Fitting an antibody to a Holliday junction resolvase

On one helix of a Holliday junction resolvase from the TACK group of archaea, an arginine sits between two glutamates, each about a turn away. An antibody approaching this spot meets positive and negative charge side by side. This is the story of one antibody Fv directed there, with mutations tried step by step on the best design so far, the incumbent. All structures and binding outcomes are computational estimates, and none has been measured.

The target sequence: MSRGYVRGRYAEERLVAKLLTAGWIACRTPMSGGAAQVDVEAIKPSERRLALIEVKSTLKSSITIPVDSLEKMRARFESWYKHMMRDDWRVEYVLAVLWRVKGGRGFWTLKDIRGYVEQAKPLTARRDDKEWTWRP

The starting Fv: VH: EVTLKESGPALVKPTQTLTLTCTFSGFSFSTSSVSLGWIRQPPGKALEWLANIYYNDDKAYNPSLKNRLTISKDTSKNQVVLTMTNMDPVDTATYYCARRSFFGLVVWGQGTMVTVSS VL: DIQMTQSPSSLSASVGDRVTITCLASEDIRNYLAWYQQKPGKAPKLLIYAADDLQSGVPSRFSGSGSGTDYTLTISSLQPEDFATYYCQQYRRVPLTFGGGTKVEIK

Here is the predicted structure of the unmutated complex.
């Protein structure tokens, strides 16, 4: 297994554990491929919420999410959920970044990126952005 | 039941700033992952999208209107406000607000006619 | 910007006729396309979303088809209440753009 895959899997597993603790039903997407892809999908029925989540793990202070990744998230909703979701559900596209530190645990930032996904615009996430808050 | 109602002046002079308010009921930005948009239609002409605002305050504007547009929301009043500067007679139109779902613009207001003339 | 070219601009048909309206996008819109019906003096009403999905409460005589850049709205058996102007709209990316409209007149 490549080191990038192992780091990505670890970050996804940590995020799933956080979501389960917060009352979500969540899992990693077990297979990747094709144009309809997210890293983690989660449902919180008590709040009528669906979260489709892209997960990144980095030592850098910023990371750019290309439009192709955003379009894959949108396609995941269209292919798997649009016929099952009522209009009163909250469907949220989430970017979850684990900002790693050498010799430390790091920390998460979670951002609702619905507008970027639906506008097909790339975004750059920065470790110190105050606007990057999504609440599980 | 979701409802939307546009309000604002029926007559605006050229160069003035138009302020339109969309007052809504049946949902809240604090509990919904929705967006509202503004669309206009000149008499006898096609629809033109102006702007969207999302629950998380993400915004988009029609670039053809060259920074004339500002959209904002007031969640405590259930309102979305569109401001359009430097009005011109070509901006004469019916202005609609509409609630966007994942399935399109499902709920529209009745529209408000704005005439721009001296 | 994605331009939407809608044809015809107007048509006349008899009750019971099959009516077809086309919408061409200047680039691939990946089925992010909606159809609206607008009657005189009224706000538009959503008929079709995602190119071929019928909105709740819309009669089954309306259908959508197409992919890529080419899309079609079909009314299988025109009814008197279908007198209206029809618009397509792409929502793949901003600016969100509408077709020029097709006025359907019933004889």
């Amino acid at each position: 297994m490549s080191r990038g895959y192992v780091r990505g899997r670890y970050a996804e597993e940590r995020l799933v554990a956080k979501l389960l603790t917060a009352g979500w039903i969540a899992c990693r997407t077990p297979m990747s491929g094709g144009a309809a892809q997210v890293d983690v999908e989660a449902i919180k029925p008590s709040e009528r919420r669906l979260a489709l989540i892209e997960v990144k793990s980095t030592l850098k202070s910023s990371i750019t999410i290309p439009v192709d990744s955003l379009e894959k998230m949108r396609a995941r909703f269209e292919s798997w959920y649009k016929h099952m979701m009522r209009d009163d559900w909250r469907v949220e596209y989430v970017l979850a970044v684990l900002w790693r530190v050498k010799g430390g645990r790091g920390f998460w930032t979670l951002k609702d990126i619905r507008g970027y996904v639906e506008q097909a615009k790339p975004l750059t996430a920065r470790r110190d952005d105050k606007e990057w808050t999504w609440r599980p | 039941e979701v409802t939307l109602k546009e309000s604002g002046p029926a007559l605006v002079k050229p160069t003035q700033t138009l302020t339109l308010t969309c007052t809504f009921s049946g949902f809240s930005f604090s509990t919904s992952s929705v967006s509202l948009g503004w669309i206009r239609q000149p008499p006898g002409k096609a629809l033109e999208w102006l702007a969207n605002i999302y629950y998380n305050d993400d915004k988009a504007y029609n670039p053809s209107l060259k920074n004339r547009l500002t959209i904002s929301k007031d969640t405590s009043k259930n309102q979305v406000v569109l401001t359009m500067t430097n009005m011109d007679p070509v901006d004469t139109a019916t202005y609609y607000c509409a609630r966007r779902s994942f399935f399109g613009l499902v709920v529209w207001g009745q529209g408000t006619m704005v005439t721009v003339s001296s | 910007d994605i331009q939407m070219t809608q044809s015809p601009s107007s048509l006349s048909a008899s009750v019971g006729d099959r009516v077809t309206i086309t919408c061409l996008a200047s680039e691939d819109i990946r089925n992010y396309l909606a159809w609206y019906q607008q009657k005189p003096g009224k706000a538009p009403k959503l008929l079709i979303y995602a190119a071929d999905d019928l909105q709740s409460g819309v009669p089954s005589r309306f259908s959508g088809s197409g992919s890529g850049t080419d899309y079609t709205l079909t009314i299988s058996s025109l009814q008197p209440e279908d007198f209206a102007t029809y618009y397509c709209q792409q929502y793949r990316r901003v600016p969100l753009t509408f077709g020029g409209g097709t006025k359907v007149e019933i004889k």

Antibody residues are marked HC for the heavy chain or LC for the light chain, and unmarked residues belong to the target. Numbering runs sequentially along each chain, with no antibody scheme applied.

The first step is LC Arg92Asp, in CDR-L3. The arginine forms a salt bridge with Glu71, while its backbone hydrogen-bonds to Arg74, the arginine between the glutamates. Bearing this substitution, the antibody is predicted to bind far less strongly. It has no reliable placement on the target, so there are no new contacts to inspect. Reversing the charge probably turns attraction to Glu71 into repulsion.

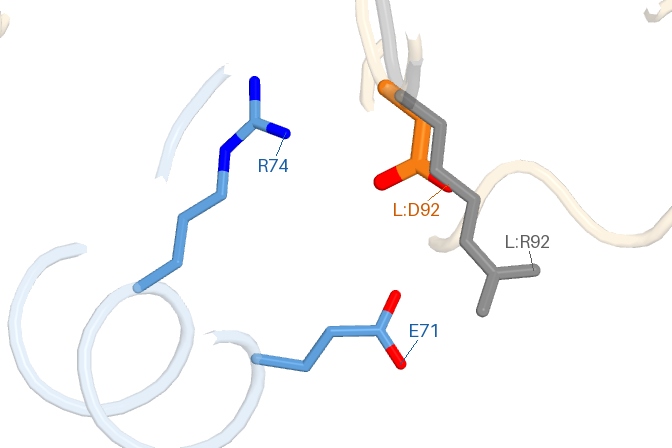
LC Arg92Asp laid onto the incumbent's pose near Glu71 and Arg74, with the old side chain gray, the new one orange and target residues blue. Only one of the repeated predictions is pictured each time, with dashes for its possible hydrogen bonds; the text goes by what most predictions agree on, which may be fewer bonds.

Next comes LC Arg30Tyr, in CDR-L1, where the arginine also pairs with Glu71. It seems that this mutation, placed in the incumbent, is unfavorable to predicted binding. The tyrosine finds no lasting partner on the target, so the design apparently gives up a salt bridge and gets nothing in return.

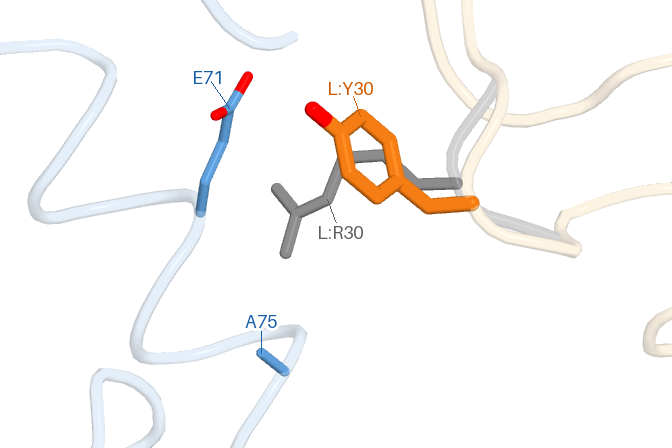
LC Arg30Tyr beside target Glu71 and Ala75.

LC Tyr32Ala and LC Arg93Tyr arrive together. The CDR-L1 tyrosine lies against Arg74 and Glu78, whereas the CDR-L3 arginine only grazes Glu71, Gln119 and Ala120. So here's the deal with this variant: it is expected to bind much worse. Its position on the target is uncertain. Losing the ring against the helix is a plausible cause, but the effects of the two mutations cannot be separated.

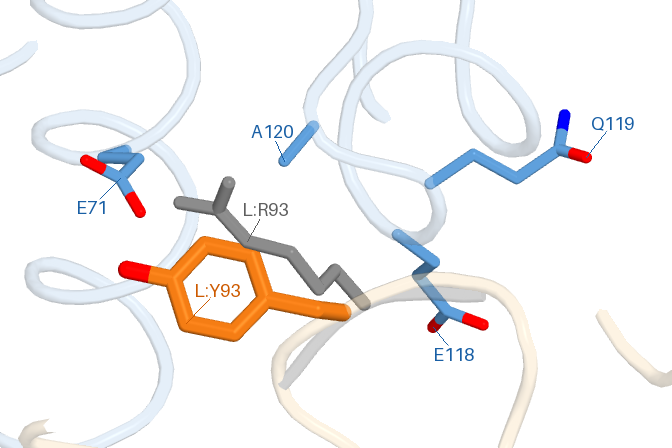
LC Arg93Tyr laid onto the incumbent's pose, near target Glu71, Gln119 and Ala120.

HC Asp58Phe takes us to CDR-H2. The aspartate rests on Gly115, in another target helix, and hydrogen-bonds to its backbone. With phenylalanine there, the antibody is predicted to bind far more strongly, and this variant becomes the incumbent.

The ring covers Gly115 and reaches Tyr116, Gln119 and Trp132, although nearby HC Asn56 loses a hydrogen bond and packing with Asp112. Having no side chain, glycine leaves an open patch on a helix. A flat, nonpolar ring can lie there and meet the aromatic neighbors, which likely outweighs the lost polar contacts.

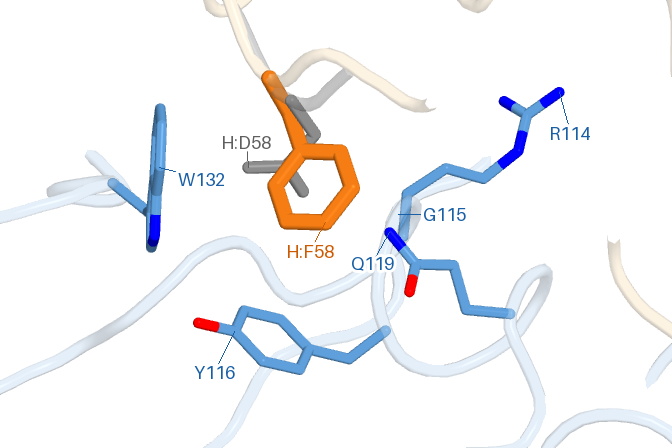
HC Asp58Phe with target Gly115, Tyr116, Gln119 and Trp132.

The next step combines HC Asn56Phe with HC Phe102Leu. The asparagine now only brushes Asp112 and Trp132, while the CDR-H3 phenylalanine nestles among Phe77, Val91, Tyr93 and Arg114. In the incumbent, the pair appears highly unfavorable to computed binding. No dependable binding arrangement emerges. A ring may be too bulky at HC 56, or leucine may fit poorly at HC 102, and this step cannot tell us which.

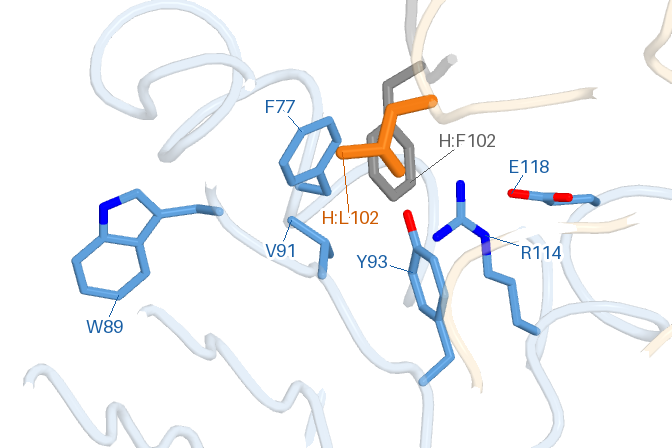
HC Phe102Leu among target Phe77, Val91, Tyr93 and Arg114.

HC Asn56Arg changes only that asparagine at the fringe of Asp112 and Trp132. The prediction for this variant is much worse binding. Again the complex cannot be modelled with confidence. An arginine near an aspartate looks attractive on paper, but there may be too little room for so long a side chain.

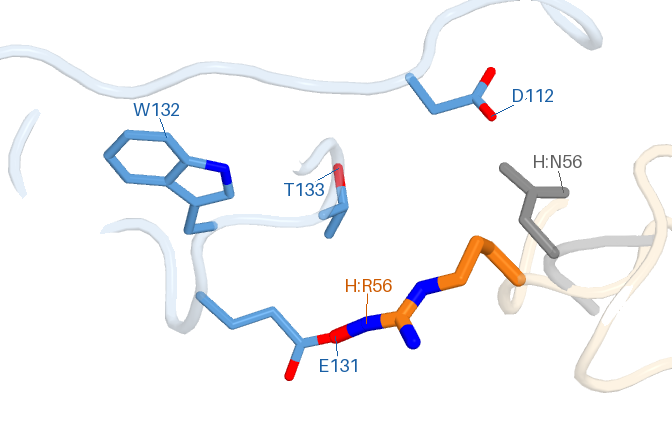
HC Asn56Arg near target Asp112, Glu131, Trp132 and Thr133.

HC Phe58Thr puts a small polar side chain in place of the ring that touches Gly115, Tyr116, Gln119 and Trp132. Carrying it, the antibody is expected to bind far less strongly. Threonine reaches only Gly115, and HC Tyr55 slips off Arg114. This supports the idea that the ring's value lies in spanning the surface beyond the glycine.

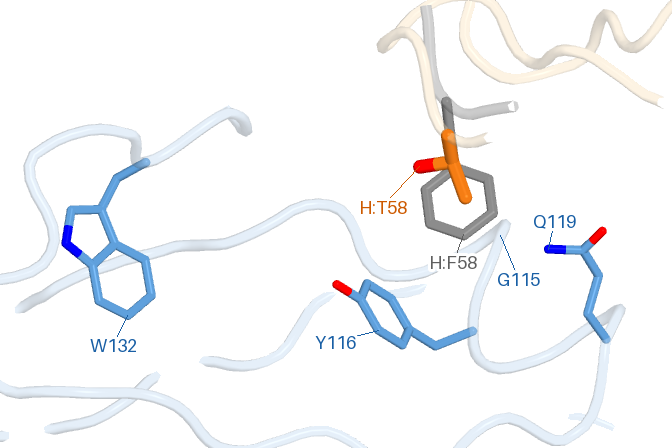
HC Phe58Thr with target Gly115, Tyr116, Gln119 and Trp132.

LC Tyr32Asp returns to the tyrosine lying against Arg74 and Glu78. This mutation seems very unfavorable to predicted binding. The aspartate does form a salt bridge with Arg74, but it also sits close to the negative Glu78. Meanwhile Arg74 loses its hydrogen bonds to the backbones of LC Tyr91 and LC Arg92, and ends up near the latter's positive charge. A neutral ring probably suits this spot because it can lie across both target charges without repelling either.

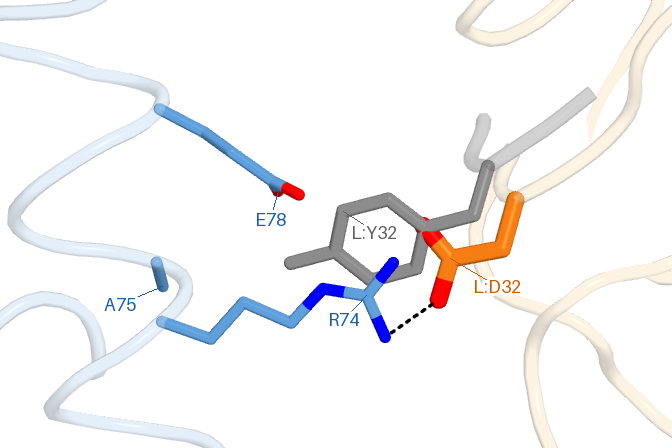
LC Tyr32Asp beside target Arg74, Ala75 and Glu78.

HC Tyr55Phe is tried with LC Tyr91Arg. The HC tyrosine hydrogen-bonds to Asp112 and leans on both it and Arg114, while the LC tyrosine holds Arg74 through its backbone. Here's the deal with this pair: computed binding is much worse.

HC Phe55 still touches Asp112, but loses the hydrogen bond and the Arg114 contact. LC Arg91 keeps the backbone bond. Among other shifts, LC Arg93 gains a salt bridge to Glu71, HC Phe58 leaves Gln119 and HC Phe102 leaves Arg114. The missing hydroxyl may be responsible, though the added LC charge could matter too.

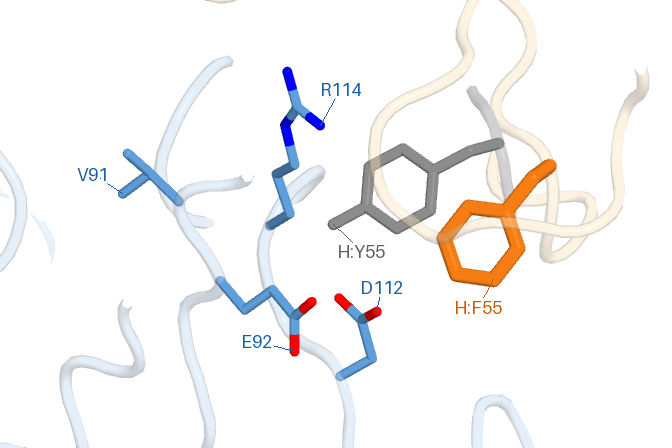
HC Tyr55Phe with target Val91, Glu92, Asp112 and Arg114.

HC Phe58Ser and LC Arg92Tyr replace, respectively, the ring over Gly115 and an arginine paired with Glu71. Bearing both substitutions, the antibody is predicted to bind far less strongly. It settles into no trustworthy pose. Each mutation removes something that earlier single changes suggest is useful, so both may contribute.

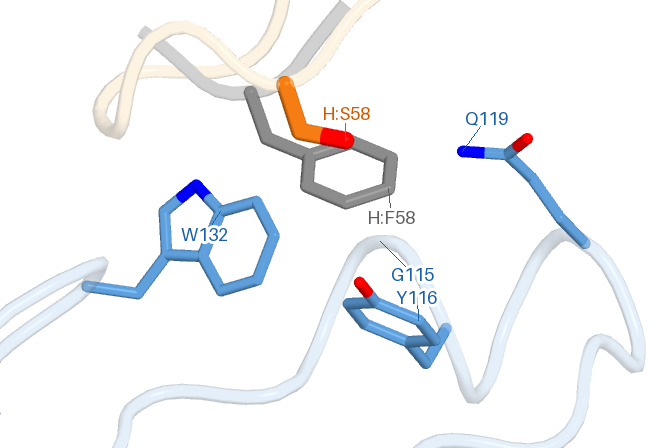
HC Phe58Ser with target Gly115, Tyr116, Gln119 and Trp132.

LC Val94Ser alters a CDR-L3 valine that rests against Gln119. Placed in the incumbent, it appears favorable to modelled binding, and it is carried forward alongside HC Phe58.

Serine stays against Gln119 and adds hydrogen bonds to it, including one from backbone to backbone. HC Tyr54 now bonds to Gln119 as well, while HC Phe58 loses touch with that glutamine and HC Phe102 trades Arg114 for Met85. A glutamine's amide can both donate and accept hydrogen bonds, so a small polar neighbor probably serves it better than valine does.

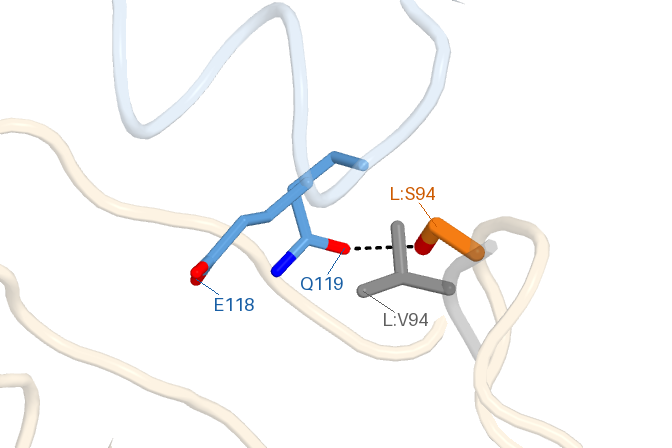
LC Val94Ser beside target Glu118 and Gln119.

HC Ser101Arg and LC Leu96Trp enlarge a residue in each CDR3 loop. The serine only skims Asp87 and Arg114, and the leucine has no consistent contact with the target. The verdict on this variant is better predicted binding, and both mutations join the incumbent.

The arginine reaches into a target loop, hydrogen-bonding to the backbones of Arg86, Asp87 and Trp89 and forming a salt bridge with Asp87. Its own backbone bonds to Arg114. The tryptophan settles against Gln119. Nearby, HC Phe103 picks up Phe77 and Lys82, HC Phe102 returns from Met85 to Arg114, and HC Arg100 loses some packing with Glu118. Both new side chains seem to fill unused space, and neither can take the credit alone.

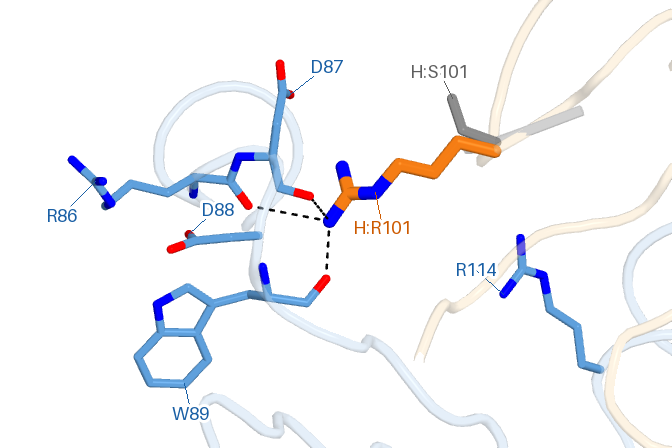
HC Ser101Arg with target Arg86, Asp87, Trp89 and Arg114.

HC Asn56Arg comes up again, now in an incumbent whose asparagine hydrogen-bonds to the backbone of Asp112. With this substitution, the antibody is expected to bind far less strongly. This time there is a pose to read: the arginine lies against Asp112 and bonds to the backbone of Thr133, while HC Tyr55 loses its packing with Asp112 and Arg114. The long side chain appears to make its contacts at its neighbor's expense.

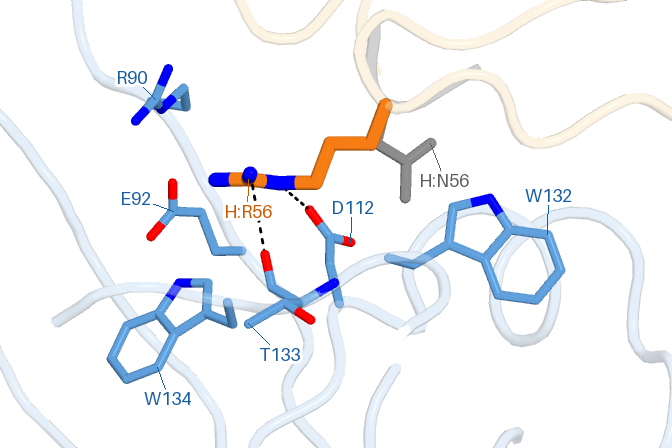
HC Asn56Arg near target Asp112, Trp132, Thr133 and Trp134.

LC Ser94Asn changes the serine that hydrogen-bonds to Gln119. It seems inconsequential for predicted binding, and the incumbent keeps its serine. Asparagine makes the same kinds of contact with Gln119, including the bond between backbones. Either compact polar side chain can apparently do this job.

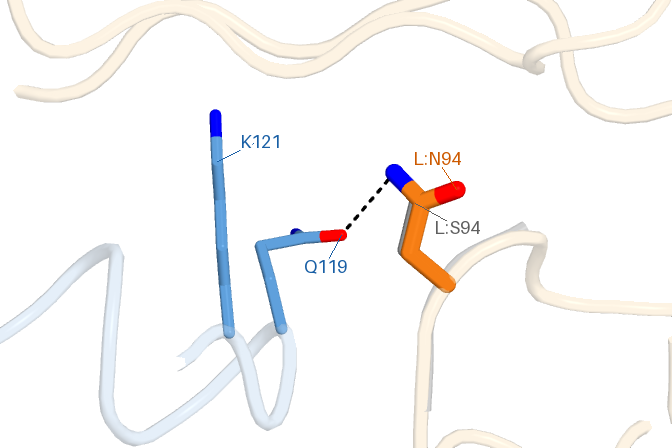
LC Ser94Asn beside target Gln119 and Lys121.

HC Arg101Lys swaps the arginine that holds Asp87 and the surrounding loop backbone. So here's the deal with the lysine variant: it is computed to bind about the same, and arginine stays. Lysine keeps the hydrogen bonds to the Asp87 and Trp89 backbones, but lacks the Arg86 bond and the salt bridge. Those lost contacts therefore look dispensable.

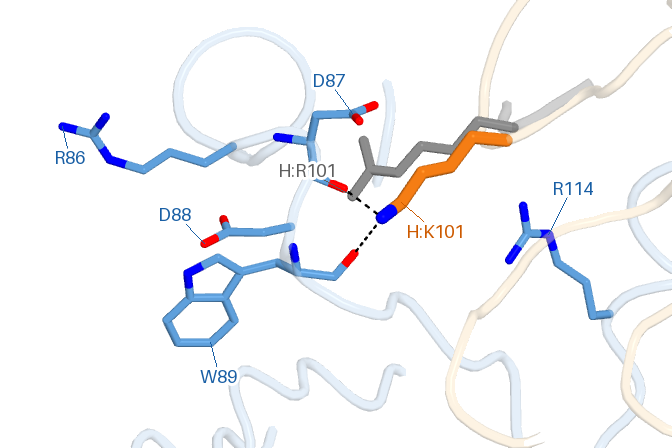
HC Arg101Lys with target Arg86, Asp87, Trp89 and Arg114.

HC Arg101Gln and HC Phe102Gln replace that same arginine and the adjacent ring, which touches Phe77, Val91 and Arg114. Bearing both, the antibody binds with essentially unchanged predicted strength, so the incumbent stands.

HC Gln101 still bonds to the Asp87 and Trp89 backbones, HC Gln102 still lies against Phe77 and Val91, and LC Trp96 gains contact with Glu118. Unless the mutations offset each other, reach and hydrogen bonding matter more than charge at HC 101, and HC 102 need not be aromatic.

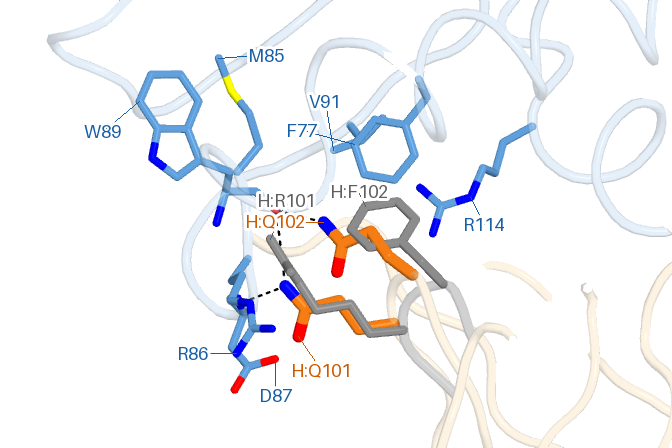
HC Arg101Gln and HC Phe102Gln with target Phe77, Asp87, Trp89, Val91 and Arg114.

HC Arg100Lys is paired with LC Arg92Lys. The HC arginine forms a salt bridge with Glu118 while sitting near Arg74, and the LC arginine pairs with Glu71 and offers its backbone to Arg74. Together the mutations appear to make little difference to modelled binding, and neither is kept. The lysines reproduce those contacts, suggesting that positive charge counts for more here than arginine's particular shape.

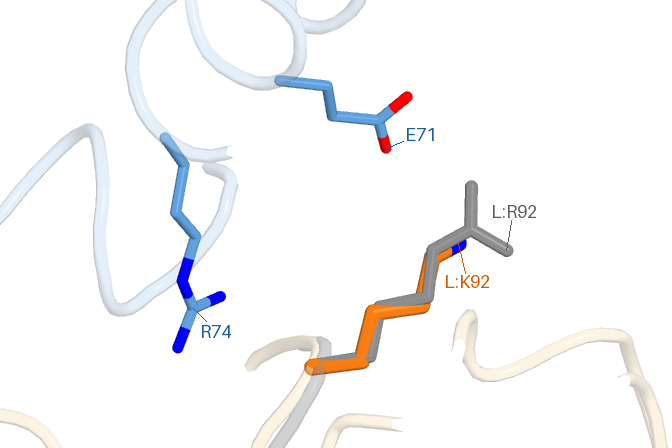
LC Arg92Lys beside target Glu71 and Arg74.

The best design overall carries HC Asp58Phe, HC Ser101Arg, LC Val94Ser and LC Leu96Trp. It is predicted to bind far better than the starting Fv, and its interface is modelled with confidence.

The final Fv: VH: EVTLKESGPALVKPTQTLTLTCTFSGFSFSTSSVSLGWIRQPPGKALEWLANIYYNDFKAYNPSLKNRLTISKDTSKNQVVLTMTNMDPVDTATYYCARRRFFGLVVWGQGTMVTVSS VL: DIQMTQSPSSLSASVGDRVTITCLASEDIRNYLAWYQQKPGKAPKLLIYAADDLQSGVPSRFSGSGSGTDYTLTISSLQPEDFATYYCQQYRRSPWTFGGGTKVEIK

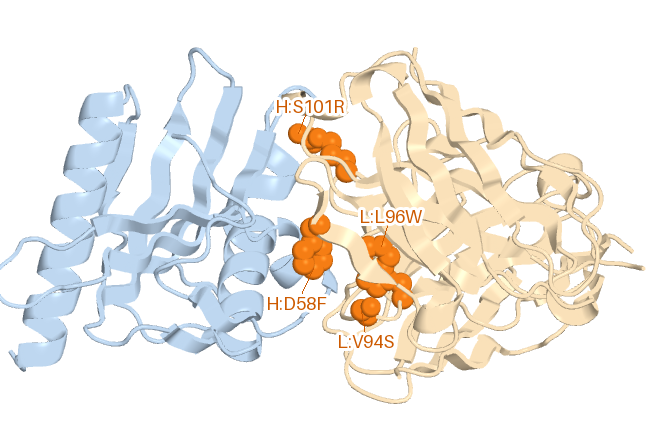
The whole final complex, with the target pale blue, the antibody pale orange and the side chains that differ from the start as orange spheres.

What does this target want from a binder? The predictions most clearly favor an aromatic ring at HC 58, lying over Gly115 and reaching Tyr116 and Trp132. Beside Gln119, they favor a compact hydrogen-bonding residue at LC 94, either serine or asparagine. They also favor a long hydrogen-bond donor at HC 101, facing the Asp87 loop, together with tryptophan at LC 96, though that gain is seen only for the pair.

Around Arg74, the predictions favor keeping positive side chains at LC 30 and LC 92 for Glu71, and tyrosine at LC 32 across Arg74 and Glu78. Arginine and lysine both appear to serve Glu118 from HC 100. Tyrosine is the safer choice at HC 55, while HC 102 can meet Phe77 and Val91 with phenylalanine or, in the one combination tried, glutamine.

They disfavor aspartate at LC 32 or LC 92, small polar residues at HC 58, and bulk at HC 56, where asparagine fares best of those tried. On a surface with such mixed charges, a new charged side chain has to suit all its neighbors, and one nearby opposite charge is not enough to expect a gain.